Substitutions in a nanobody against a class I SAM-dependent methyltransferase

The target was a class I SAM-dependent methyltransferase from Flavobacteriaceae, or possibly one domain of it: MKTNWNKHIDELSKQMLPPSATLQWVLNYFEKTEQKADYAIDLGCGSGVDTFAMLSAGLQVLAIDKEISAIKHIKQKIEQTPFKTQLELLDKSFEEVKLPNCKLLNASFSLPFCKPTHFKGFWSEIVSAIKPNGWFSGHFFGKEDGWYPNNEITFLSTAEIRALFSDFEIKVFEEVNKVGKTINNKEKQWHVYHVVAQKKETK

The starting nanobody, numbered sequentially along its chain like the target, was: QVQLVESGGGLVQAGGSLRLSCAASGSISRFLAMGWYRQAPGKQRELVAAIASRRKTKYADSVKGRFTLSRDNAKNTVYLQMNSLKPEDTAVYYCNVFYFDNYWGQGTQVTVSS

A model of the two together, with the target as the first chain:
């Protein structure tokens, strides 16, 4: 049984946690500039905190997570909301998923768990899926993270992350390097990059 | 932690009107959705009207054109204006907000007599 992850999902869904600050930055921008409702992807959607924020902002959302328990929790909670019909759920891994074109791709604390051997190809798919002038919001782990080294987790340097965004204008690039708690209530060094970026127009 | 207080229900003749109010204990701008559901005896709770962010209000087909949802952010209050009431509208009406889970008021009875 996947008890720790399932327990973590249950606990998060019972709390009044805010959406990721990177996602909120983009949603606030959409509101201020009166952007039309469009299509978004929530990659590694977990308990659905970010998914629900995107739905409330009027977006059509494809929410993707490999954990079926996460998908079931979101399905249960969305049932009695006015935005149920805006949501599509997909229980696929990064290796399995095909990404449709989107205005926004949100990947909060999910991309580091893409295996390093798959990451470059998958990132290319992400870049291709994001429409010109479309947005990325999300997180990456740096090489001072307490889990480094680990061949199941993708860790990147500052230079490597900036290179990922060569086709983008970076709006937020914040590095956090602090001791904090894991889901198992143990402490480790968290080395996390917070990124918001807009894909350049094709020209 | 979220408190919702409904008012405005009661007994009314068919064809009449009622206005429901729901006051929230916190800023309603933080909620992802808000509106009204209803539950008649022996039936499941069903959506009546709800609004998500600044999008169009969603209404159940059975109440379109008769009910109007509005809100006052300054008063942290949501209103449901119910016109041309029918006996089939008889139910307990619940105020609802959604912020990563659903929160419900205590319910207010609406009874429409022939």

All structures and effects on binding reported here were computed, and none was measured.

The first variant, carrying K56I in CDR2, was predicted to bind more tightly than the starting nanobody, which could not be placed reliably on the target. The new isoleucine rested against target G58, so a compact nonpolar side chain may have suited this spot better than a long, charged one. This variant became the reference, the design to which further substitutions were added.

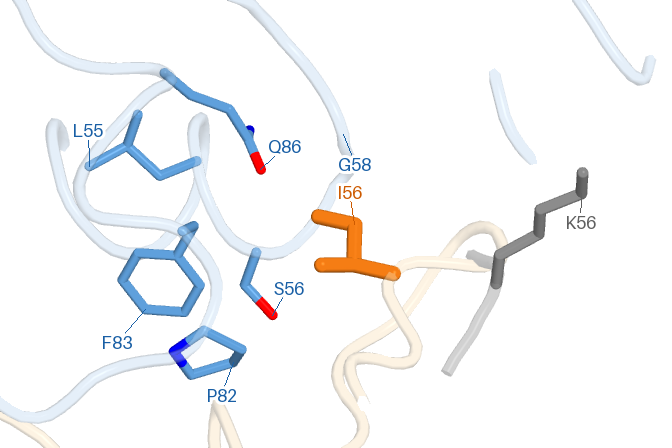
K56I near target S56 and G58, with the old side chain in gray, the new one in orange and target residues in blue. In every panel, a dashed line is a polar contact in that particular model; the discussion ignores those that don't recur across predictions.

When A52L was introduced in CDR2, the predicted verdict was a large improvement. Alanine had reached only target F83, whereas leucine also met S56 and P82, probably filling space beside the two nonpolar rings. Binder I56 lost its contact with G58, but binder L47 and R54 gained target P82 and E31, respectively, and binder N102 hydrogen-bonded to the target Q80 backbone. This became the reference.

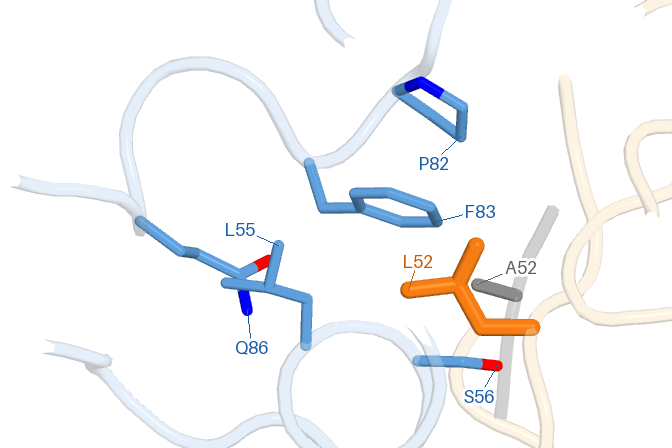
A52L beside target S56, P82 and F83.

With R30G in CDR1, modelled binding moved neither up nor down to any clear degree. The arginine had only grazed target P18 and glycine made no lasting contact, suggesting that the side chain contributed little. The reference was retained.

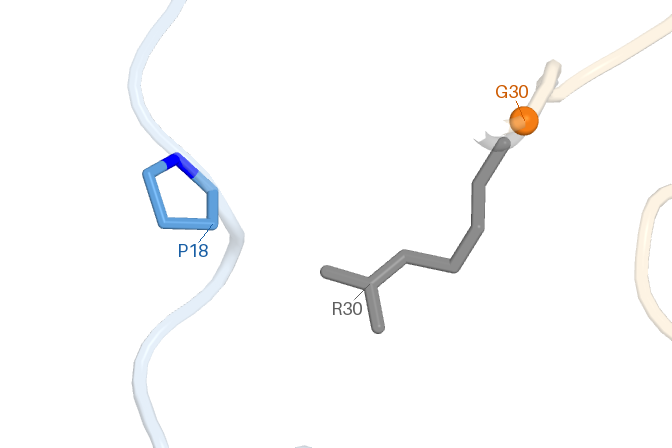
R30G near target P18.

Combining A33M in CDR1, I56V in CDR2 and F100I in CDR3 brought a large predicted loss. Position 33 still touched target P82, and position 56 remained marginal. Binder F100 had lain against target V49 and F52 and made a backbone hydrogen bond to K77, but isoleucine kept only V49. Binder L32 also lost target S56 while gaining A53. Removing the aromatic ring was a plausible cause, though it was not tested alone. The variant was dropped.

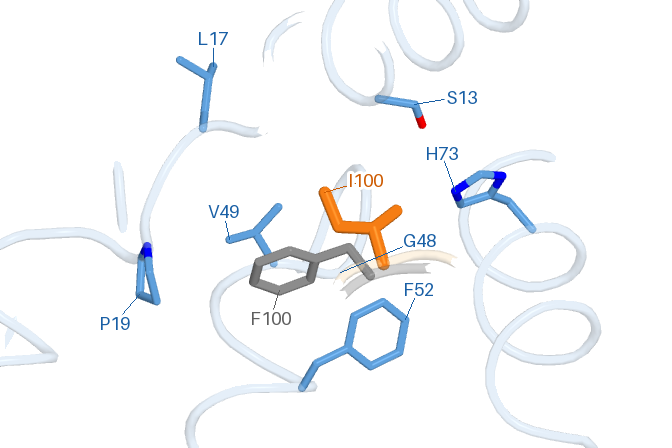
F100I among target G48, V49 and F52.

The variant with F98I, F100Y and N102L, all in CDR3, was predicted to bind far less tightly than the reference and had no reliable placement. Binder F98 had nestled against target F52, T81 and F83. Its ring was removed, a hydroxyl was added at the largely nonpolar site of binder F100, and binder N102 lost the amide that could bond to the target backbone. Any of these could have mattered, and none was kept.

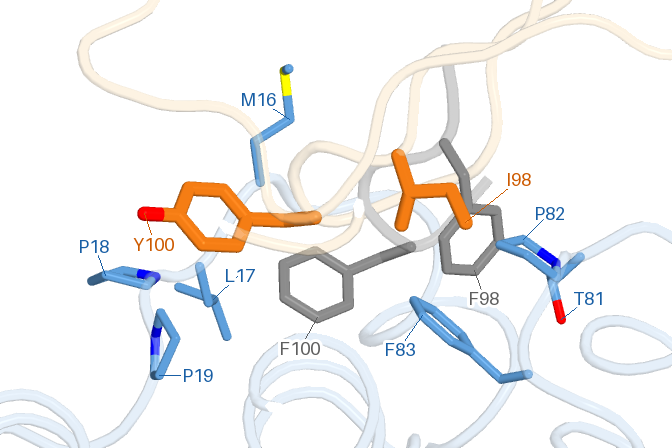
F100Y and F98I, with target M16, T81, P82 and F83.

When R30G and M34I in CDR1 were introduced with R55G in CDR2, the predicted verdict was improvement. None of these positions held a lasting target contact before or after, so contacts did not explain the gain. R30G alone had been neutral, which pointed to the other two or to the combination, perhaps through loop shape. All three entered the reference.

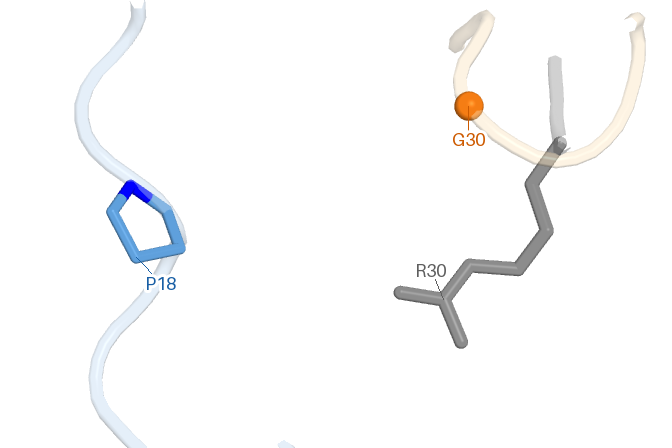
R30G, one of this variant's substitutions, near target P18.

After F31M in CDR1, modelled binding stayed about level. Neither side chain engaged the target consistently. In the framework, binder Y37 lost a hydrogen bond to the target T81 backbone and W104 lost contact with target Q80, at no evident cost. The reference was unchanged.

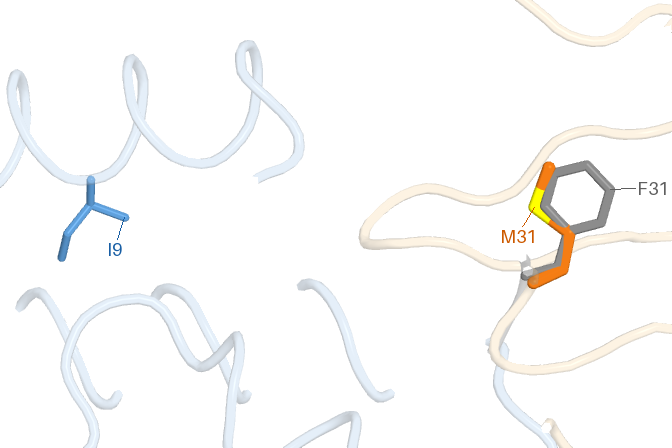
F31M with target I9.

A50I in CDR2, together with D101Y and N102R in CDR3, produced a large predicted loss and left the binding arrangement uncertain. Binder A50 had touched target P82, where a larger residue might have been crowded. Binder D101 had formed a salt bridge with target K77, which tyrosine could not replace, and arginine at 102 added positive charge nearby. These effects could not be separated, and the variant was set aside.

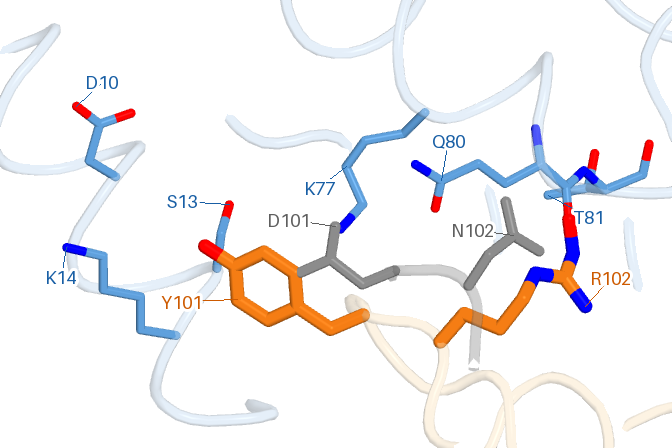
D101Y and N102R near target K77, Q80 and T81.

The L52I variant was predicted to bind far less tightly than the reference. Isoleucine touched the same target residues, S56, P82 and F83, and binder A33 even gained F83, so the contacts did not account for the drop. Isoleucine branches closer to the backbone, and its shape may have fitted less well. Leucine stayed.

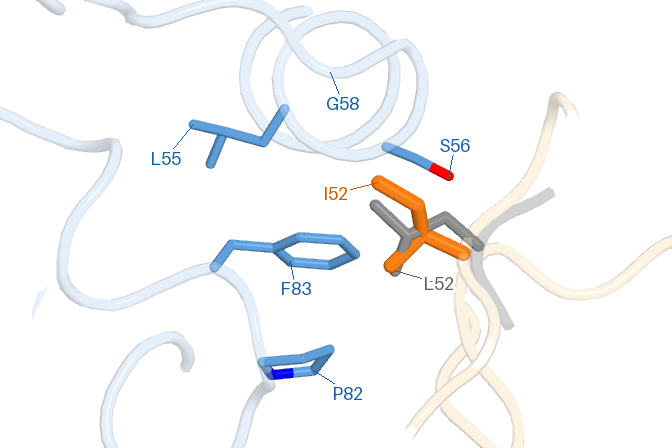
L52I against target S56, P82 and F83.

When L52K in CDR2 was introduced with F98S and Y103N in CDR3, the predicted verdict was severe impairment, with no dependable model of the complex. Binder Y103 had only brushed target M16, but L52 and F98 had both covered target F83. Charged and polar replacements probably suited that nonpolar surface poorly, although neither was isolated. The reference stood.

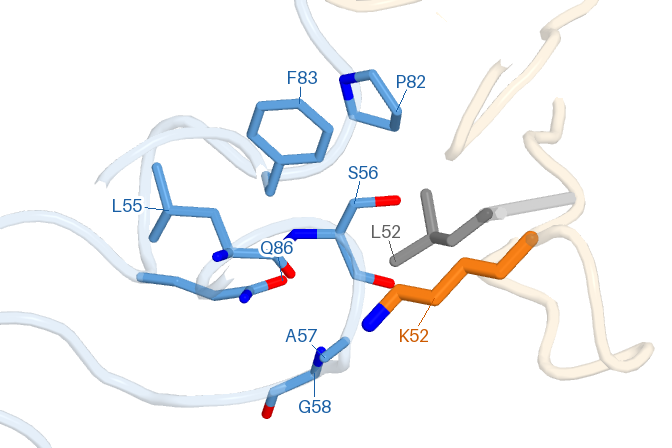
L52K, laid onto the earlier design's pose, near target S56, P82 and F83.

With A50K in CDR2 and Y99F and N102E in CDR3, modelled binding moved sharply downward, and the nanobody could not be positioned with confidence. Lysine brought bulk and charge to the site beside target P82, and glutamate could not donate a side-chain hydrogen bond to the target Q80 backbone. Y99F removed only a hydroxyl from the residue touching target M16. The responsible substitution remained unknown, and none was carried forward.

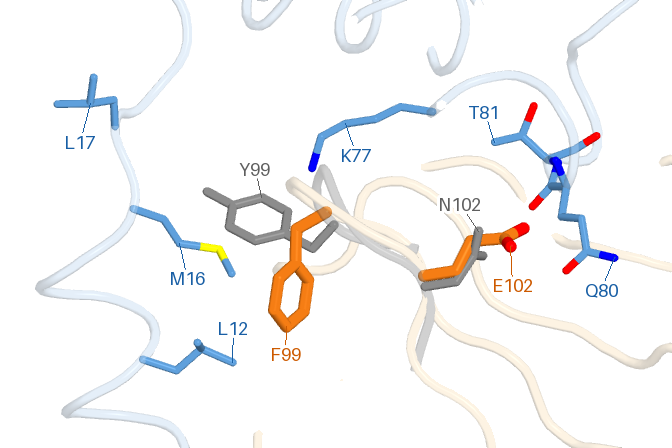
Y99F and N102E, laid onto the earlier design's pose, with target M16, K77 and Q80.

F98K alone in CDR3 caused a large predicted loss, again without a reliable placement. A flexible, charged side chain replaced the ring that had met target F52, T81 and F83. Together with the variants containing isoleucine or serine here, this suggested a need for a large nonpolar ring. Phenylalanine was retained.

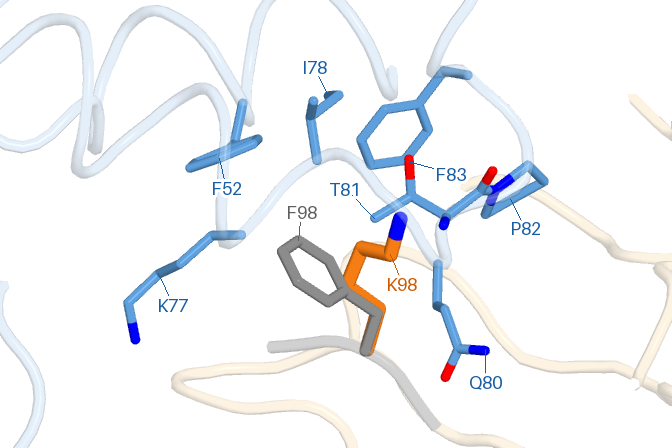
F98K, laid onto the earlier design's pose, among target F52, T81 and F83.

The variant with I56S in CDR2 and Y103S in CDR3 was predicted to bind less tightly than the reference. Binder I56 had skimmed target S56, A57 and G58, and binder Y103 had skimmed target M16. Neither serine kept a lasting contact, so even light coverage at one or both sites may have helped. The pair was discarded.

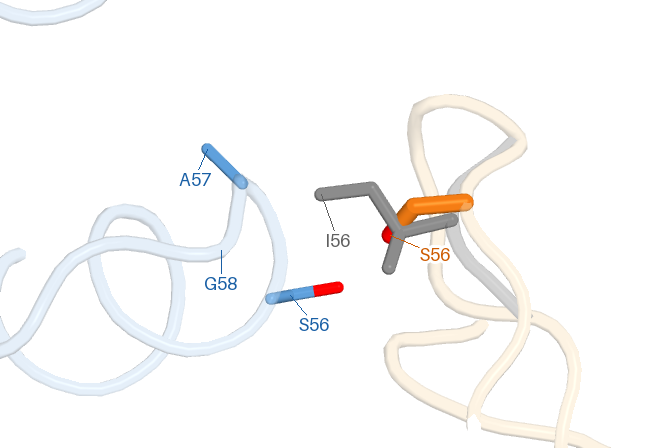
I56S near target S56, A57 and G58.

When K58R in CDR2 and Y99L in CDR3 were introduced, the predicted verdict was improvement. Arginine kept the lysine's hydrogen bond to target Q86 but lost its packing and backbone hydrogen bond with P82. Leucine preserved contact with target M16, a flexible nonpolar partner. Binder L32 gained target F83, while binder Y37 lost its bond to T81. Better nonpolar fit may have outweighed the lost bonds, but neither substitution could be credited alone. Both entered the reference.

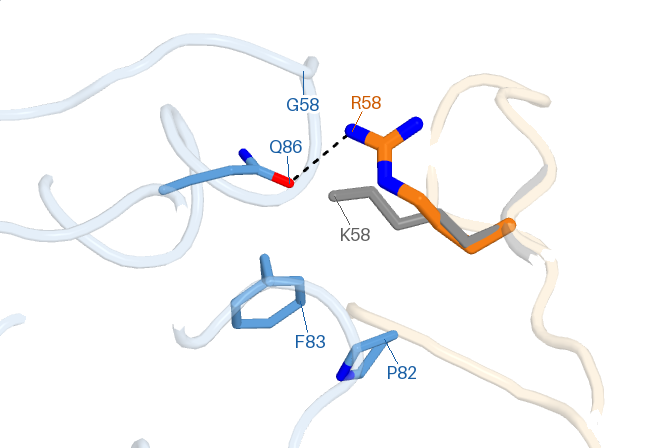
K58R beside target P82 and Q86.

After R54Q in CDR2, modelled binding moved downward. Arginine had lain against target L27, E31 and A57, hydrogen-bonded to N28 and formed a salt bridge with E31. The shorter, neutral glutamine kept only the packing with E31 and A57, so reach and positive charge both appeared useful. Binder Y37 regained its bond to target T81, but this did not compensate, and arginine stayed.

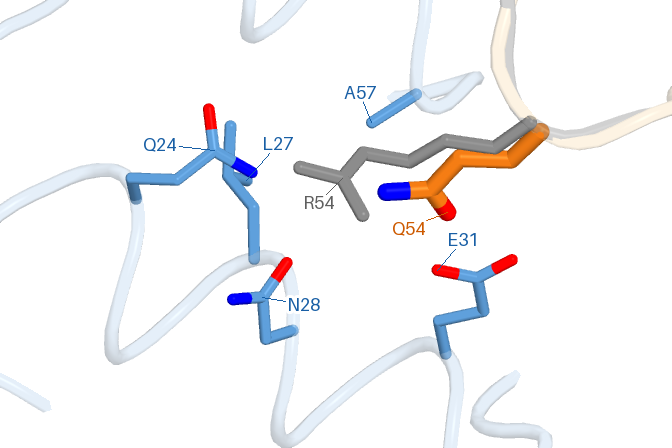
R54Q near target L27, N28, E31 and A57.

The best design carried R30G, M34I, A52L, R55G, K56I, K58R and Y99L. It had a confidently modelled interface and was predicted to bind far better than the start: QVQLVESGGGLVQAGGSLRLSCAASGSISGFLAIGWYRQAPGKQRELVAAILSRGITRYADSVKGRFTLSRDNAKNTVYLQMNSLKPEDTAVYYCNVFLFDNYWGQGTQVTVSS

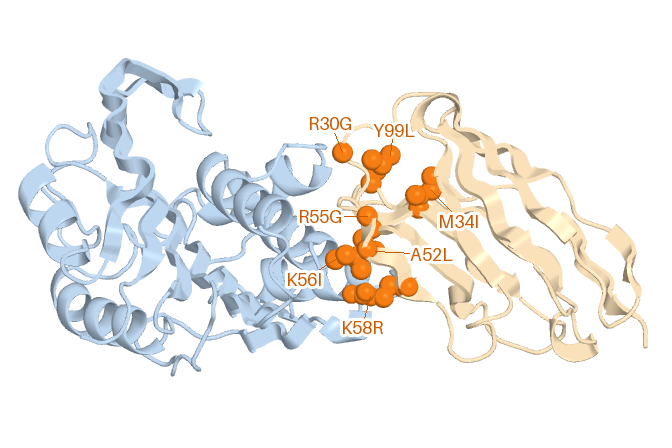
The final complex, with the target in pale blue, the binder in pale orange and side chains differing from the start as orange spheres.

Overall, the predictions favored nonpolar coverage of target F52, P82 and F83. The clearest preferences were leucine at binder position 52 and phenylalanine at 98, accompanied by L32 and small alanines at 33 and 50. Binder F100 extended the coverage to target V49, and leucine at 99 and isoleucine at 56 suited the contacts with target M16 and A57.

Around this core, the predictions favored arginine at binder position 54, paired with target E31 and N28. The best design also used binder D101 for target K77, N102 for the Q80 backbone and R58 for Q86, although these were never tested singly. Positions 30 and 31 tolerated the substitutions tried. The predictions argued against isoleucine at 52, charge at 98 and neutralizing 54 and, less directly, against enlarging 50 or replacing F100, D101 or N102.